A surface that mixes charged and nonpolar side chains poses a double problem: a binder must cover the nonpolar groups while replacing the water it strips from the charged ones. The site on this DUF4440 domain-containing protein from Morganellaceae presented such a mixture to an antibody Fv.

Target sequence: MNNQKELIAHQSIMELHQWIEDVFTNDQQKGAVSLEKLLSCFSPEFSMITTRGHIAFFVQVSELFHQNIGYKPSLKIEIDSIKTLVNTGDTVVCQYRETHCMNGINQSRWSVVIIEFKEGNALWRYLHETSIVV

Starting Fv: VH: QVQLVQSGAEVKKPGASVKVSCKASGYTFAGYYINWMRQAPGQGLEWMGWINYQNGGTTYADKFQGRVTFTLDTSISTAYMELSRLRSDDTAVYYCARADSRDIYQYDALDIWGQGTLVTVSS VL: DVVMTQSPLSLPVTLGQPASISCRSSQSFGSSSGFTFLHWYLQKPGQSPQLLIYLVSNRFSGVPDRFSGSGSGTDFTLKISRVEAEDVGVYYCMQRHGKLRTFGQGTKLEIK

Backbone model:
């Protein structure tokens, strides 16, 4: 029961980042279709702190993705080190490492996500990113 | 230091064209979009459009569509704005400004502006 | 087309007193929720504009903490908790709506 929500949360982390990559690369013109899937993962109350230290809400995140279909064609996103920090009730909190590769240059971050389950759906409520600086 | 340096003031007659340059220094040009604005004397700022350095894509404000062209010369870290069929109401200070696109977080905040280029259109 | 309306257009303020500037987007042929990203700029006399606040409420590097931004929907506010002489100039909001970027008309702040 709680293990099933954890599994779904981990899958959401992997799928969301594949859809982000699809949006920026637009390989085989998948950007628009993947954008619909990507945006469906967010709570209307979603907010995040980016690696730039910016506070962004769902509207700003949605606009960011719409404006950037195909604009980073070499982007590759790798997710590793997914760790469940909290799994109780309808809330799962995970930590994971997220690496972006563009033109042979890597940018990594530790990410913490709060995922809330509503009517069986995993919705991203909050994301906090911390840059890994060499 | 980090700056955008624009070409000098120009005086043009109606019907002519003008080409303003915007040269980047102190940072890697390729990591930033370039936006163009203008400001008529005593008036507010007006957005003209932008150019994406990564794919050469441009977006022009409707008012300038068909009269303005943005280009890049990445070998000398310079952006250009060319405005054709000039009219007296094109008299303005023209600005370039950059937006950070080095990562996936591109929000169009214009963090560095050029010093401005006065273009005077008079007969 | 989206219109960004600032008020007041002229704002005389006594040194050390607070100031507040409003920015409102119109309801254009799109949705009233068509607003996306909102930024504030200051143009000091004889200078180029400079970024103050980005994404509604984030202070740009080097901007004093007496500047703050807030708002949602179509209504946004820039506040200065204590006006200083160096704050004189014209304040612009700018919003991105779809592919368009639109500046407000500007608010001229002066010391009275």
């Amino acid at each position: 029961m709680n293990n099933q929500k954890e599994l779904i949360a981990h899958q959401s982390i992997m799928e969301l980042h594949q859809w982000i990559e699809d949006v920026f690369t637009n390989d085989q013109q998948k950007g628009a279709v993947s954008l619909e899937k990507l945006l469906s993962c967010f709570s209307p109350e979603f907010s995040m702190i980016t690696t730039r230290g910016h506070i962004a809400f769902f509207v700003q995140v949605s606009e960011l993705f719409h404006q950037n279909i195909g604009y980073k064609p070499s982007l590759k996103i790798e997710i590793d080190s997914i760790k469940t920090l909290v799994n109780t009730g309808d809330t799962v909190v995970c930590q994971y490492r997220e690496t972006h590769c563009m033109n042979g240059i890597n940018q990594s971050r530790w990410s913490v996500v709060i995922i809330e389950f509503k009517e069986g759906n995993a919705l991203w409520r909050y994301l906090h990113e911390t840059s890994i600086v060499v | 230091q980090v700056q955008l340096v624009q070409s000098g003031a120009e005086v043009k007659k109606p019907g002519a064209s003008v080409k303003v340059s915007c040269k980047a220094s102190g940072y890697t040009f390729a990591g930033y979009y370039i936006n163009w604005m203008r400001q008529a004397p005593g008036q507010g700022l007006e957005w003209m459009g932008w150019i994406n350095y990564q794919n050469g894509g441009t977006t022009y404000a409707d008012k300038f569509q068909g009269r303005v062209t943005f280009t890049l010369d990445t070998s000398i870290s310079t952006a250009y704005m060319e405005l054709s069929r000039l009219r007296s109401d094109d008299t303005a200070v023209y600005y370039c400004a950059r937006a950070d696109s080095r990562d996936i977080y591109q929000y169009d905040a214009l963090d560095i502006w050029g010093q401005g280029t006065l273009v005077t259109v008079s007969s | 087309d989206v219109v960004m309306t600032q008020s007041p257009l002229s704002l005389p303020v006594t040194l050390g007193q607070p100031a507040s500037i409003s920015c409102r987007s119109s309801q254009s042929f799109g949705s009233s929720s068509g607003f996306t990203f909102l930024h504030w700029y200051l143009q000091k006399p004889g200078q180029s504009p400079q970024l103050l606040i980005y994404l509604v409420s984030n202070r740009f590097s080097g901007v004093p903490d007496r500047f703050s931004g807030s708002g949602s929907g179509t209504d946004f506010t820039l506040k200065i908790s204590r006006v200083e002489a160096e704050d004189v100039g014209v304040y612009y909001c700018m919003q991105r709506h779809g592919k368009l970027r639109t500046f407000g008309q500007g608010t001229k702040l002066e010391i009275k």

All structures and binding outcomes here were computed, not measured. Numbering is sequential along each chain, and binder residues are marked VH or VL.

## Variant 1

VH Tyr107→Lys was paired with VL Gly98→Lys. The CDR-H3 tyrosine had rested against target His54 and Leu64, and the CDR-L3 glycine's backbone had hydrogen-bonded to target Gln67. With both lysines in place, predicted binding fell sharply, and the starting design remained the parent. No reliable pose emerged to explain why.

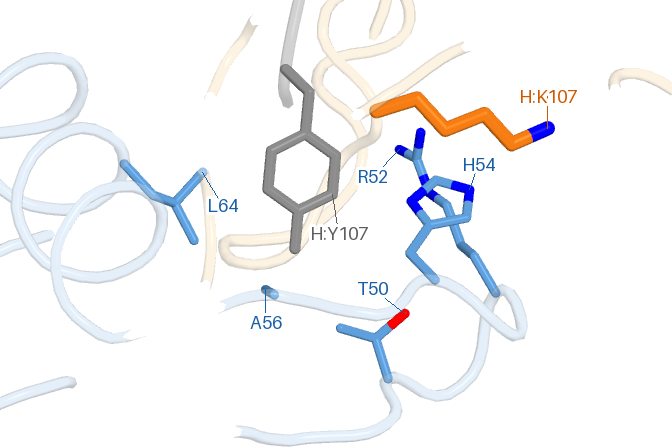
VH Tyr107→Lys overlaid on the parent's pose near target His54 and Leu64, with the old side chain gray, the new orange and target residues blue. Each close-up shows one of several predicted models, with close polar atoms joined by dashes; the description keeps to bonds found in a majority of the models.

## Variant 2

VH Asn55→Asp changed a CDR-H2 residue without steady contacts. VH Tyr105→Asp replaced a CDR-H3 ring that lay against target Thr50, Arg52 and Leu64 and hydrogen-bonded to Glu129. The computed outcome was strongly negative for binding. The pose was uncertain, but a carboxylate would plausibly forfeit the packing and repel target Glu129.

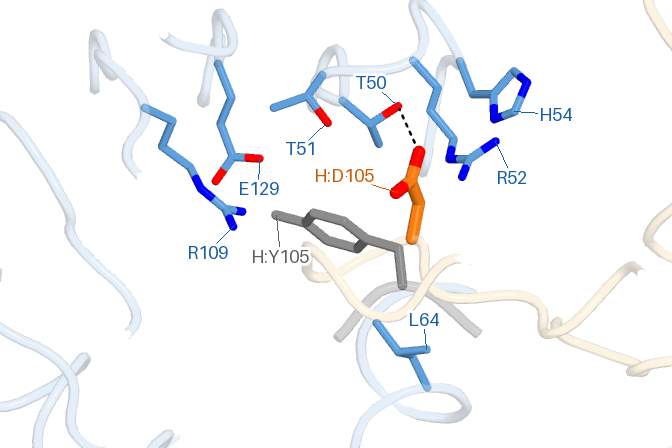
VH Tyr105→Asp beside target Thr50, Arg52, Leu64 and Glu129.

## Variant 3

VH Ile104→Phe enlarged a CDR-H3 side chain nestled against target Phe24 and His100, while VL Phe29→Pro altered a CDR-L1 residue with no lasting contact. The pair likely disfavored complex formation severely. The Fv could not be placed reliably; crowding by the ring or loop distortion by proline was possible.

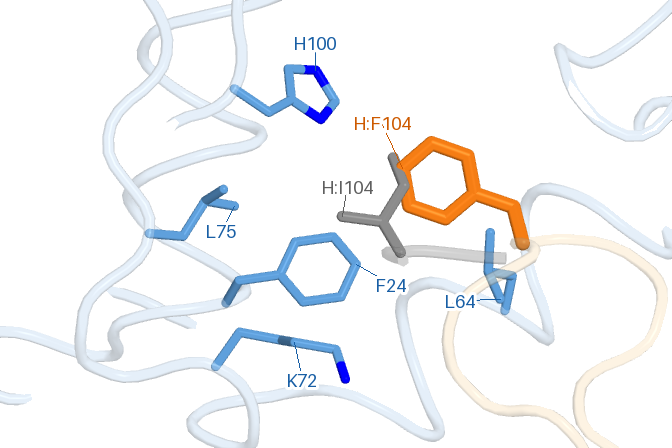
VH Ile104→Phe overlaid on the parent's pose near target Phe24 and His100.

## Variant 4

VH Gln54→Ile, at a CDR-H2 residue that grazed target Lys72, accompanied VH Tyr105→Ser, which removed the ring contacting target Thr50, Arg52 and Leu64. With these mutations, modelled binding dropped steeply. No dependable pose remained, but serine was probably too short to fill the space or reach target Glu129.

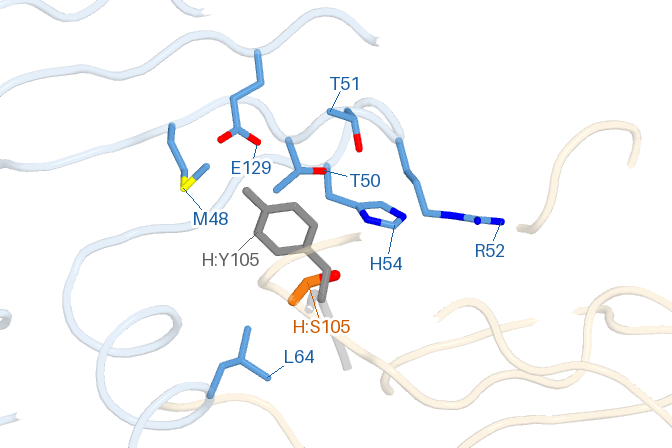
VH Tyr105→Ser beside target Thr50, Arg52, Leu64 and Glu129.

## Variant 5

VH Asp100→Trp replaced a CDR-H3 salt bridge partner of target Arg52, and VL Asn58→His changed a CDR-L2 residue that brushed target His54. Against the parent, computed binding was far poorer. The geometry was unresolved, though exchanging a complementary charge for a bulky indole offered a plausible cause.

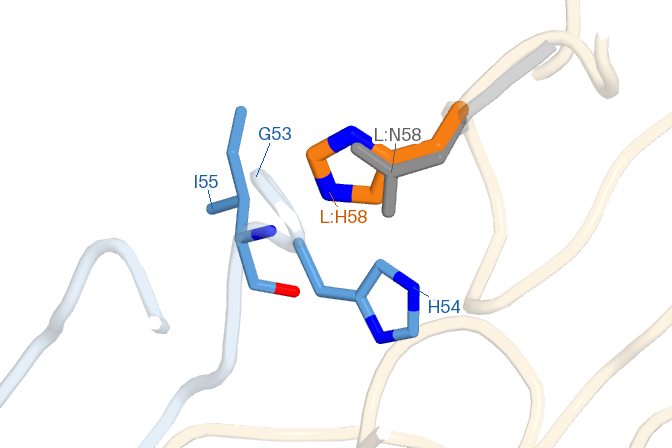
VL Asn58→His overlaid on the parent's pose near target Gly53, His54 and Ile55.

## Variant 6

VH Asp103→Tyr removed another CDR-H3 carboxylate paired with target Arg52, while VL Thr36→Tyr enlarged a CDR-L1 residue touching target Glu63. Together they were predicted to disfavor complex formation strongly. Without a trustworthy pose, the lost salt bridge was only a suspected cause.

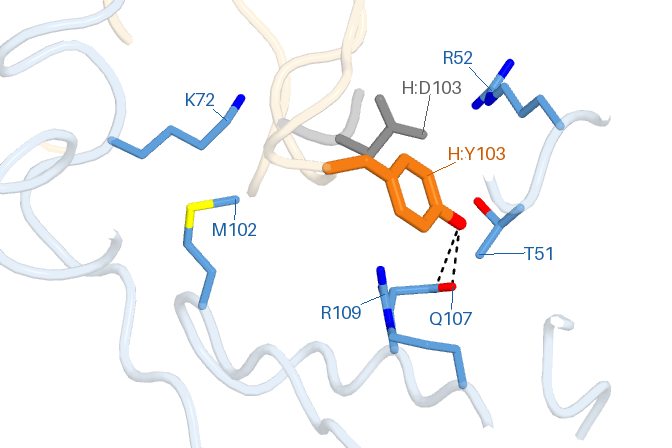
VH Asp103→Tyr beside target Arg52, Lys72 and Arg109.

## Variant 7

VH Tyr105→Phe deleted the hydroxyl bonded to target Glu129, and VL Thr36→Val removed a hydroxyl from the residue touching target Glu63. With both in place, predicted binding fell heavily. No pose was convincing. Since shapes were nearly conserved, at least one hydroxyl probably mattered.

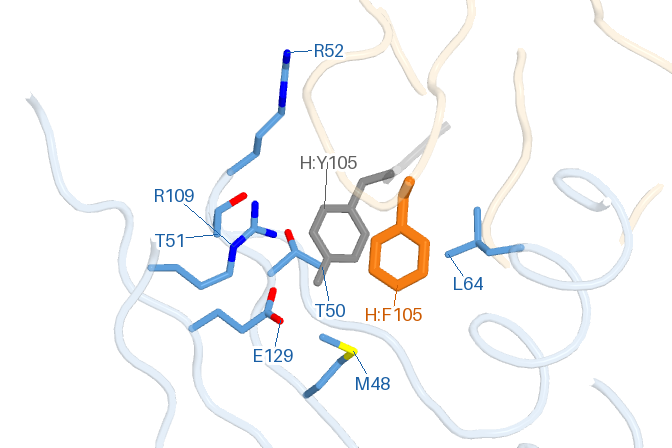
VH Tyr105→Phe beside target Thr50, Arg52 and Glu129.

## Variant 8

VL Phe37→Tyr added a hydroxyl to a CDR-L1 ring lying against target Glu63; VL Arg101→Thr shortened a CDR-L3 residue lacking steady contacts. The computed comparison with the parent was negative for binding. The pose was uncertain, and the contacts did not explain the decline.

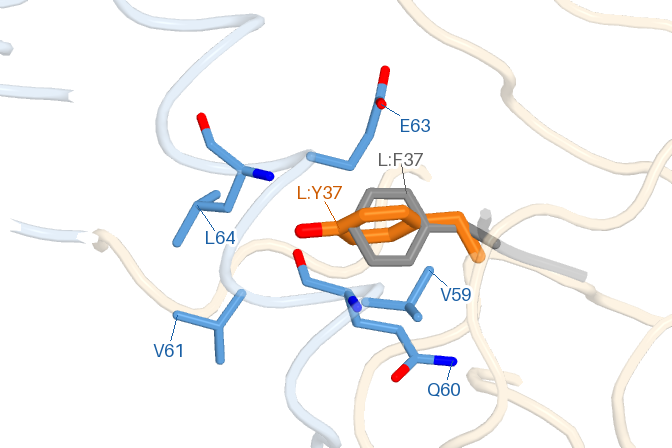
VL Phe37→Tyr overlaid on the parent's pose near target Gln60, Glu63 and Leu64.

## Variant 9

VH Ile104→Trp and VL Thr36→His introduced rings where isoleucine had met target Phe24 and His100, and threonine target Glu63. They likely disfavored complex formation by a wide margin. Although no reliable structure resulted, the parallel with variant 3 suggested limited room around VH Ile104.

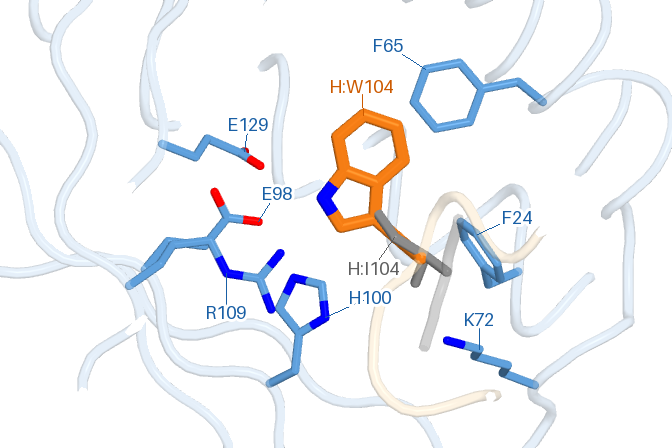
VH Ile104→Trp beside target Phe24, Lys72 and His100.

## Variant 10

VH Trp50→Leu, at a CDR-H2 position without persistent contacts, joined VL Thr36→Tyr, at the residue touching target Glu63. With this pair, modelled binding fell. Neither new side chain engaged the target steadily, although VH Tyr107 gained a hydrogen bond to target His54. Losing the threonine's contact may have contributed. Variant 6 shared this VL mutation and fared worse, hinting that its loss of VH Asp103 had been costly.

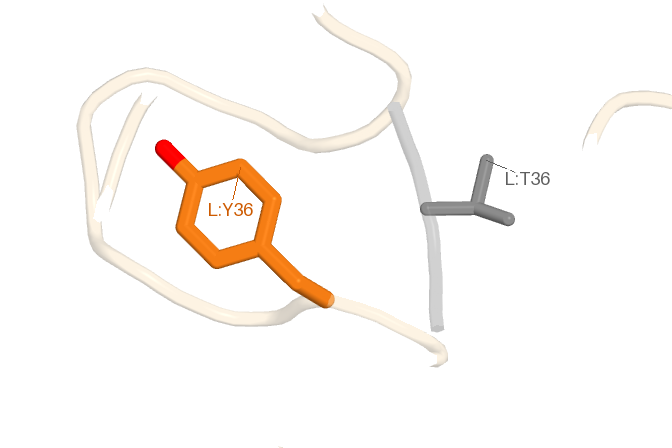
VL Thr36→Tyr with the parent overlaid on the new pose and no target residue close enough to draw.

## Variant 11

VH Tyr107→Thr removed the ring against target His54 and Leu64, and VH Asp108→Gly stripped a neighbor with no regular target partner. The computed outcome was strongly negative for binding. The pose was unresolved; lost packing or a floppier CDR-H3 could have been responsible.

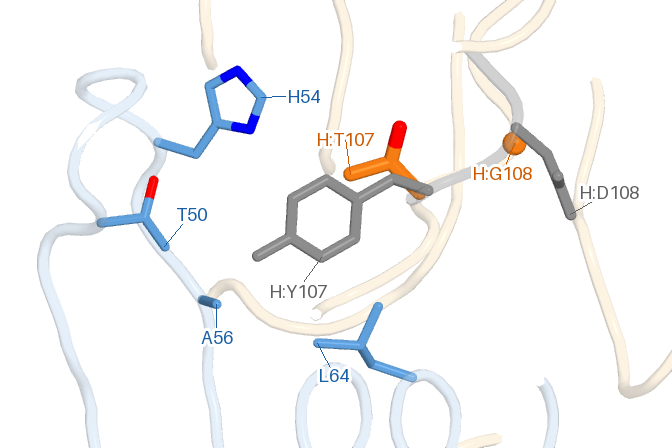
VH Tyr107→Thr and Asp108→Gly overlaid on the parent's pose near target His54 and Leu64.

## Variant 12

VH Asn52→Val changed a CDR-H2 residue skimming target Tyr71, while VH Asp100→Glu lengthened an acid paired with target Arg52. The combination likely disfavored complex formation greatly, and no credible pose emerged. Because charge was preserved, salt bridge geometry or the lost amide may have mattered.

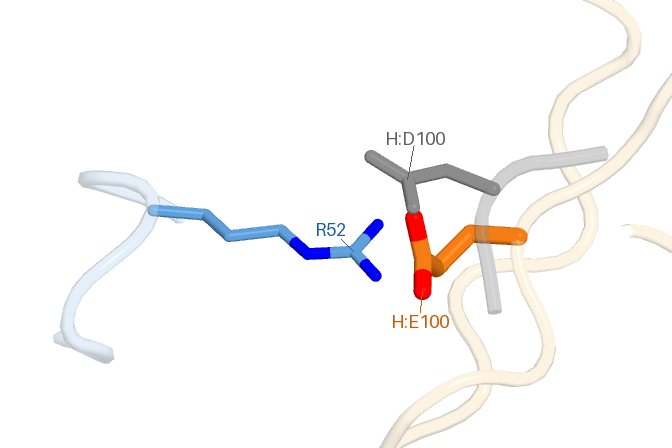
VH Asp100→Glu overlaid on the parent's pose near target Arg52.

## Variant 13

VL Gly34→Leu and VL Phe37→Tyr altered CDR-L1, still on the starting design. The glycine had made no steady contact, and the phenylalanine had leaned on target Glu63. With both in place, predicted binding rose, and this variant became the parent.

The leucine settled against target His54, Ala56 and Gln60, while the tyrosine met target Gln67 and hydrogen-bonded to Asn68. VH Tyr33 and Asp108 engaged target Tyr71, although VH Tyr105 lost its backbone bond to target Arg52 and VH Tyr107 left target His54. Added nonpolar coverage and a new hydrogen bond plausibly helped. Given variant 8, the tyrosine's value seemed to depend on the accompanying mutation.

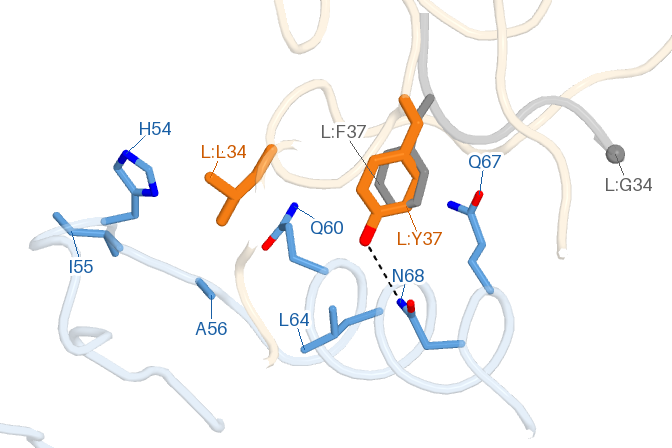
VL Gly34→Leu and Phe37→Tyr near target His54, Gln60, Gln67 and Asn68, with the earlier binder overlaid on the new pose.

## Variant 14

VH Ser101→Gly was combined with VL Gly98→Lys. The CDR-H3 serine had bonded through its backbone to target Lys72, and the VL glycine now only grazed target Gln67 and Tyr71. Computed against the parent, the outcome was positive for binding, and both mutations were kept.

VH Gly101 preserved the backbone bond, and VL Lys98 formed one to target Gln67. VH Tyr33 and Gln54 gained contacts with target Lys72, and VH Asn52 bonded to the backbone of target Tyr71. The benefit may have reflected a resettled interface more than the added charge.

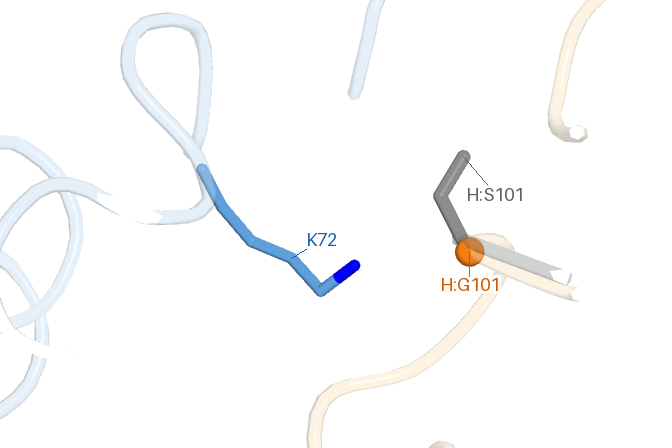
VH Ser101→Gly beside target Lys72.

## Variant 15

VH Gly101→Gln added a side chain where the backbone had bonded to target Lys72; VH Tyr107→Lys replaced a ring by then resting on target Arg52. The pair likely favored complex formation and was carried forward.

The glutamine lay against target Tyr71 and hydrogen-bonded to it and Lys72, whereas the new lysine found no steady partner. VH Tyr33, Trp50 and Asn52 gained contacts with target Asn103, Pro73 and Ser74, respectively, while the CDR-H1 and CDR-H2 contacts acquired in variant 14 lapsed. The glutamine's polar reach was a plausible, though not isolated, cause. Both lysines from variant 1 were now present, suggesting that their effect depended on the surrounding interface.

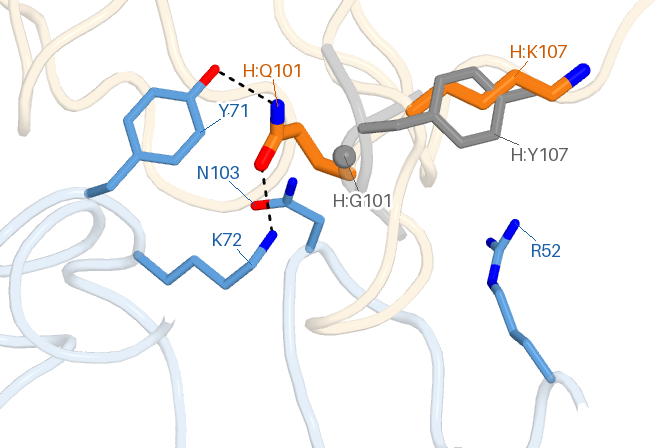
VH Gly101→Gln and Tyr107→Lys with target Arg52, Tyr71, Lys72 and Asn103.

## Variant 16

VH Gln101→Ser shortened the residue bonded to target Tyr71 and Lys72, and VH Ile104→Pro replaced the one against target Phe24, Lys72 and His100. With these in place, predicted binding fell sharply, so the parent was retained. No pose was dependable. Serine had been compatible with earlier complexes, making proline's backbone constraint and shorter reach the likelier cause.

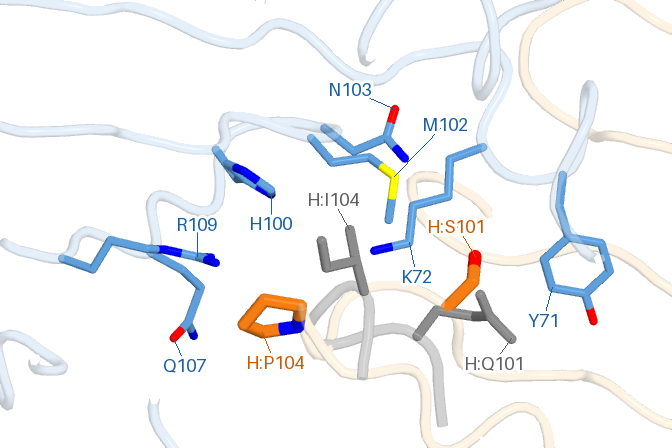
VH Gln101→Ser and Ile104→Pro with target Tyr71, Lys72 and His100.

## The resulting interface

Variant 15 was the best overall, with a confidently modelled interface and far better predicted binding than the start. It carried VH Ser101→Gln and Tyr107→Lys, and VL Gly34→Leu, Phe37→Tyr and Gly98→Lys.

Final Fv: VH: QVQLVQSGAEVKKPGASVKVSCKASGYTFAGYYINWMRQAPGQGLEWMGWINYQNGGTTYADKFQGRVTFTLDTSISTAYMELSRLRSDDTAVYYCARADQRDIYQKDALDIWGQGTLVTVSS VL: DVVMTQSPLSLPVTLGQPASISCRSSQSFGSSSLFTYLHWYLQKPGQSPQLLIYLVSNRFSGVPDRFSGSGSGTDFTLKISRVEAEDVGVYYCMQRHKKLRTFGQGTKLEIK

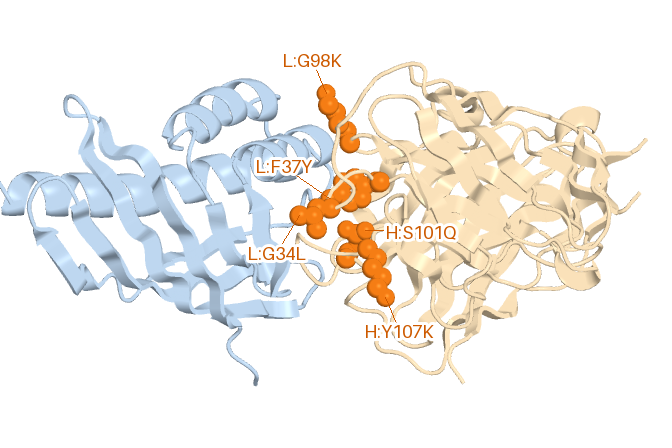
The final complex, with the target pale blue, the binder pale orange and side chains differing from the start as orange spheres.

Because mutations came in pairs, preferences at single positions remained inferences. In CDR-H3, the predictions favored tyrosine at VH 105 to cover target Thr50, Arg52 and Leu64 and bond to Glu129, and a compact aliphatic residue at VH 104 against target Phe24 and His100. They also favored keeping aspartates at VH 100 and 103, though only the latter still paired with target Arg52 in the final model.

Around this core, the preferred models had glutamine at VH 101 for target Tyr71 and Lys72, leucine at VL 34 against target His54 and Gln60, tyrosine at VL 37 for target Gln67 and Asn68, and a backbone bond from VL 98 to target Gln67. The predictions disfavored every variant that removed the ring or hydroxyl of VH Tyr105, put an aromatic residue or proline at VH 104, altered either of those aspartates, or replaced VL Thr36.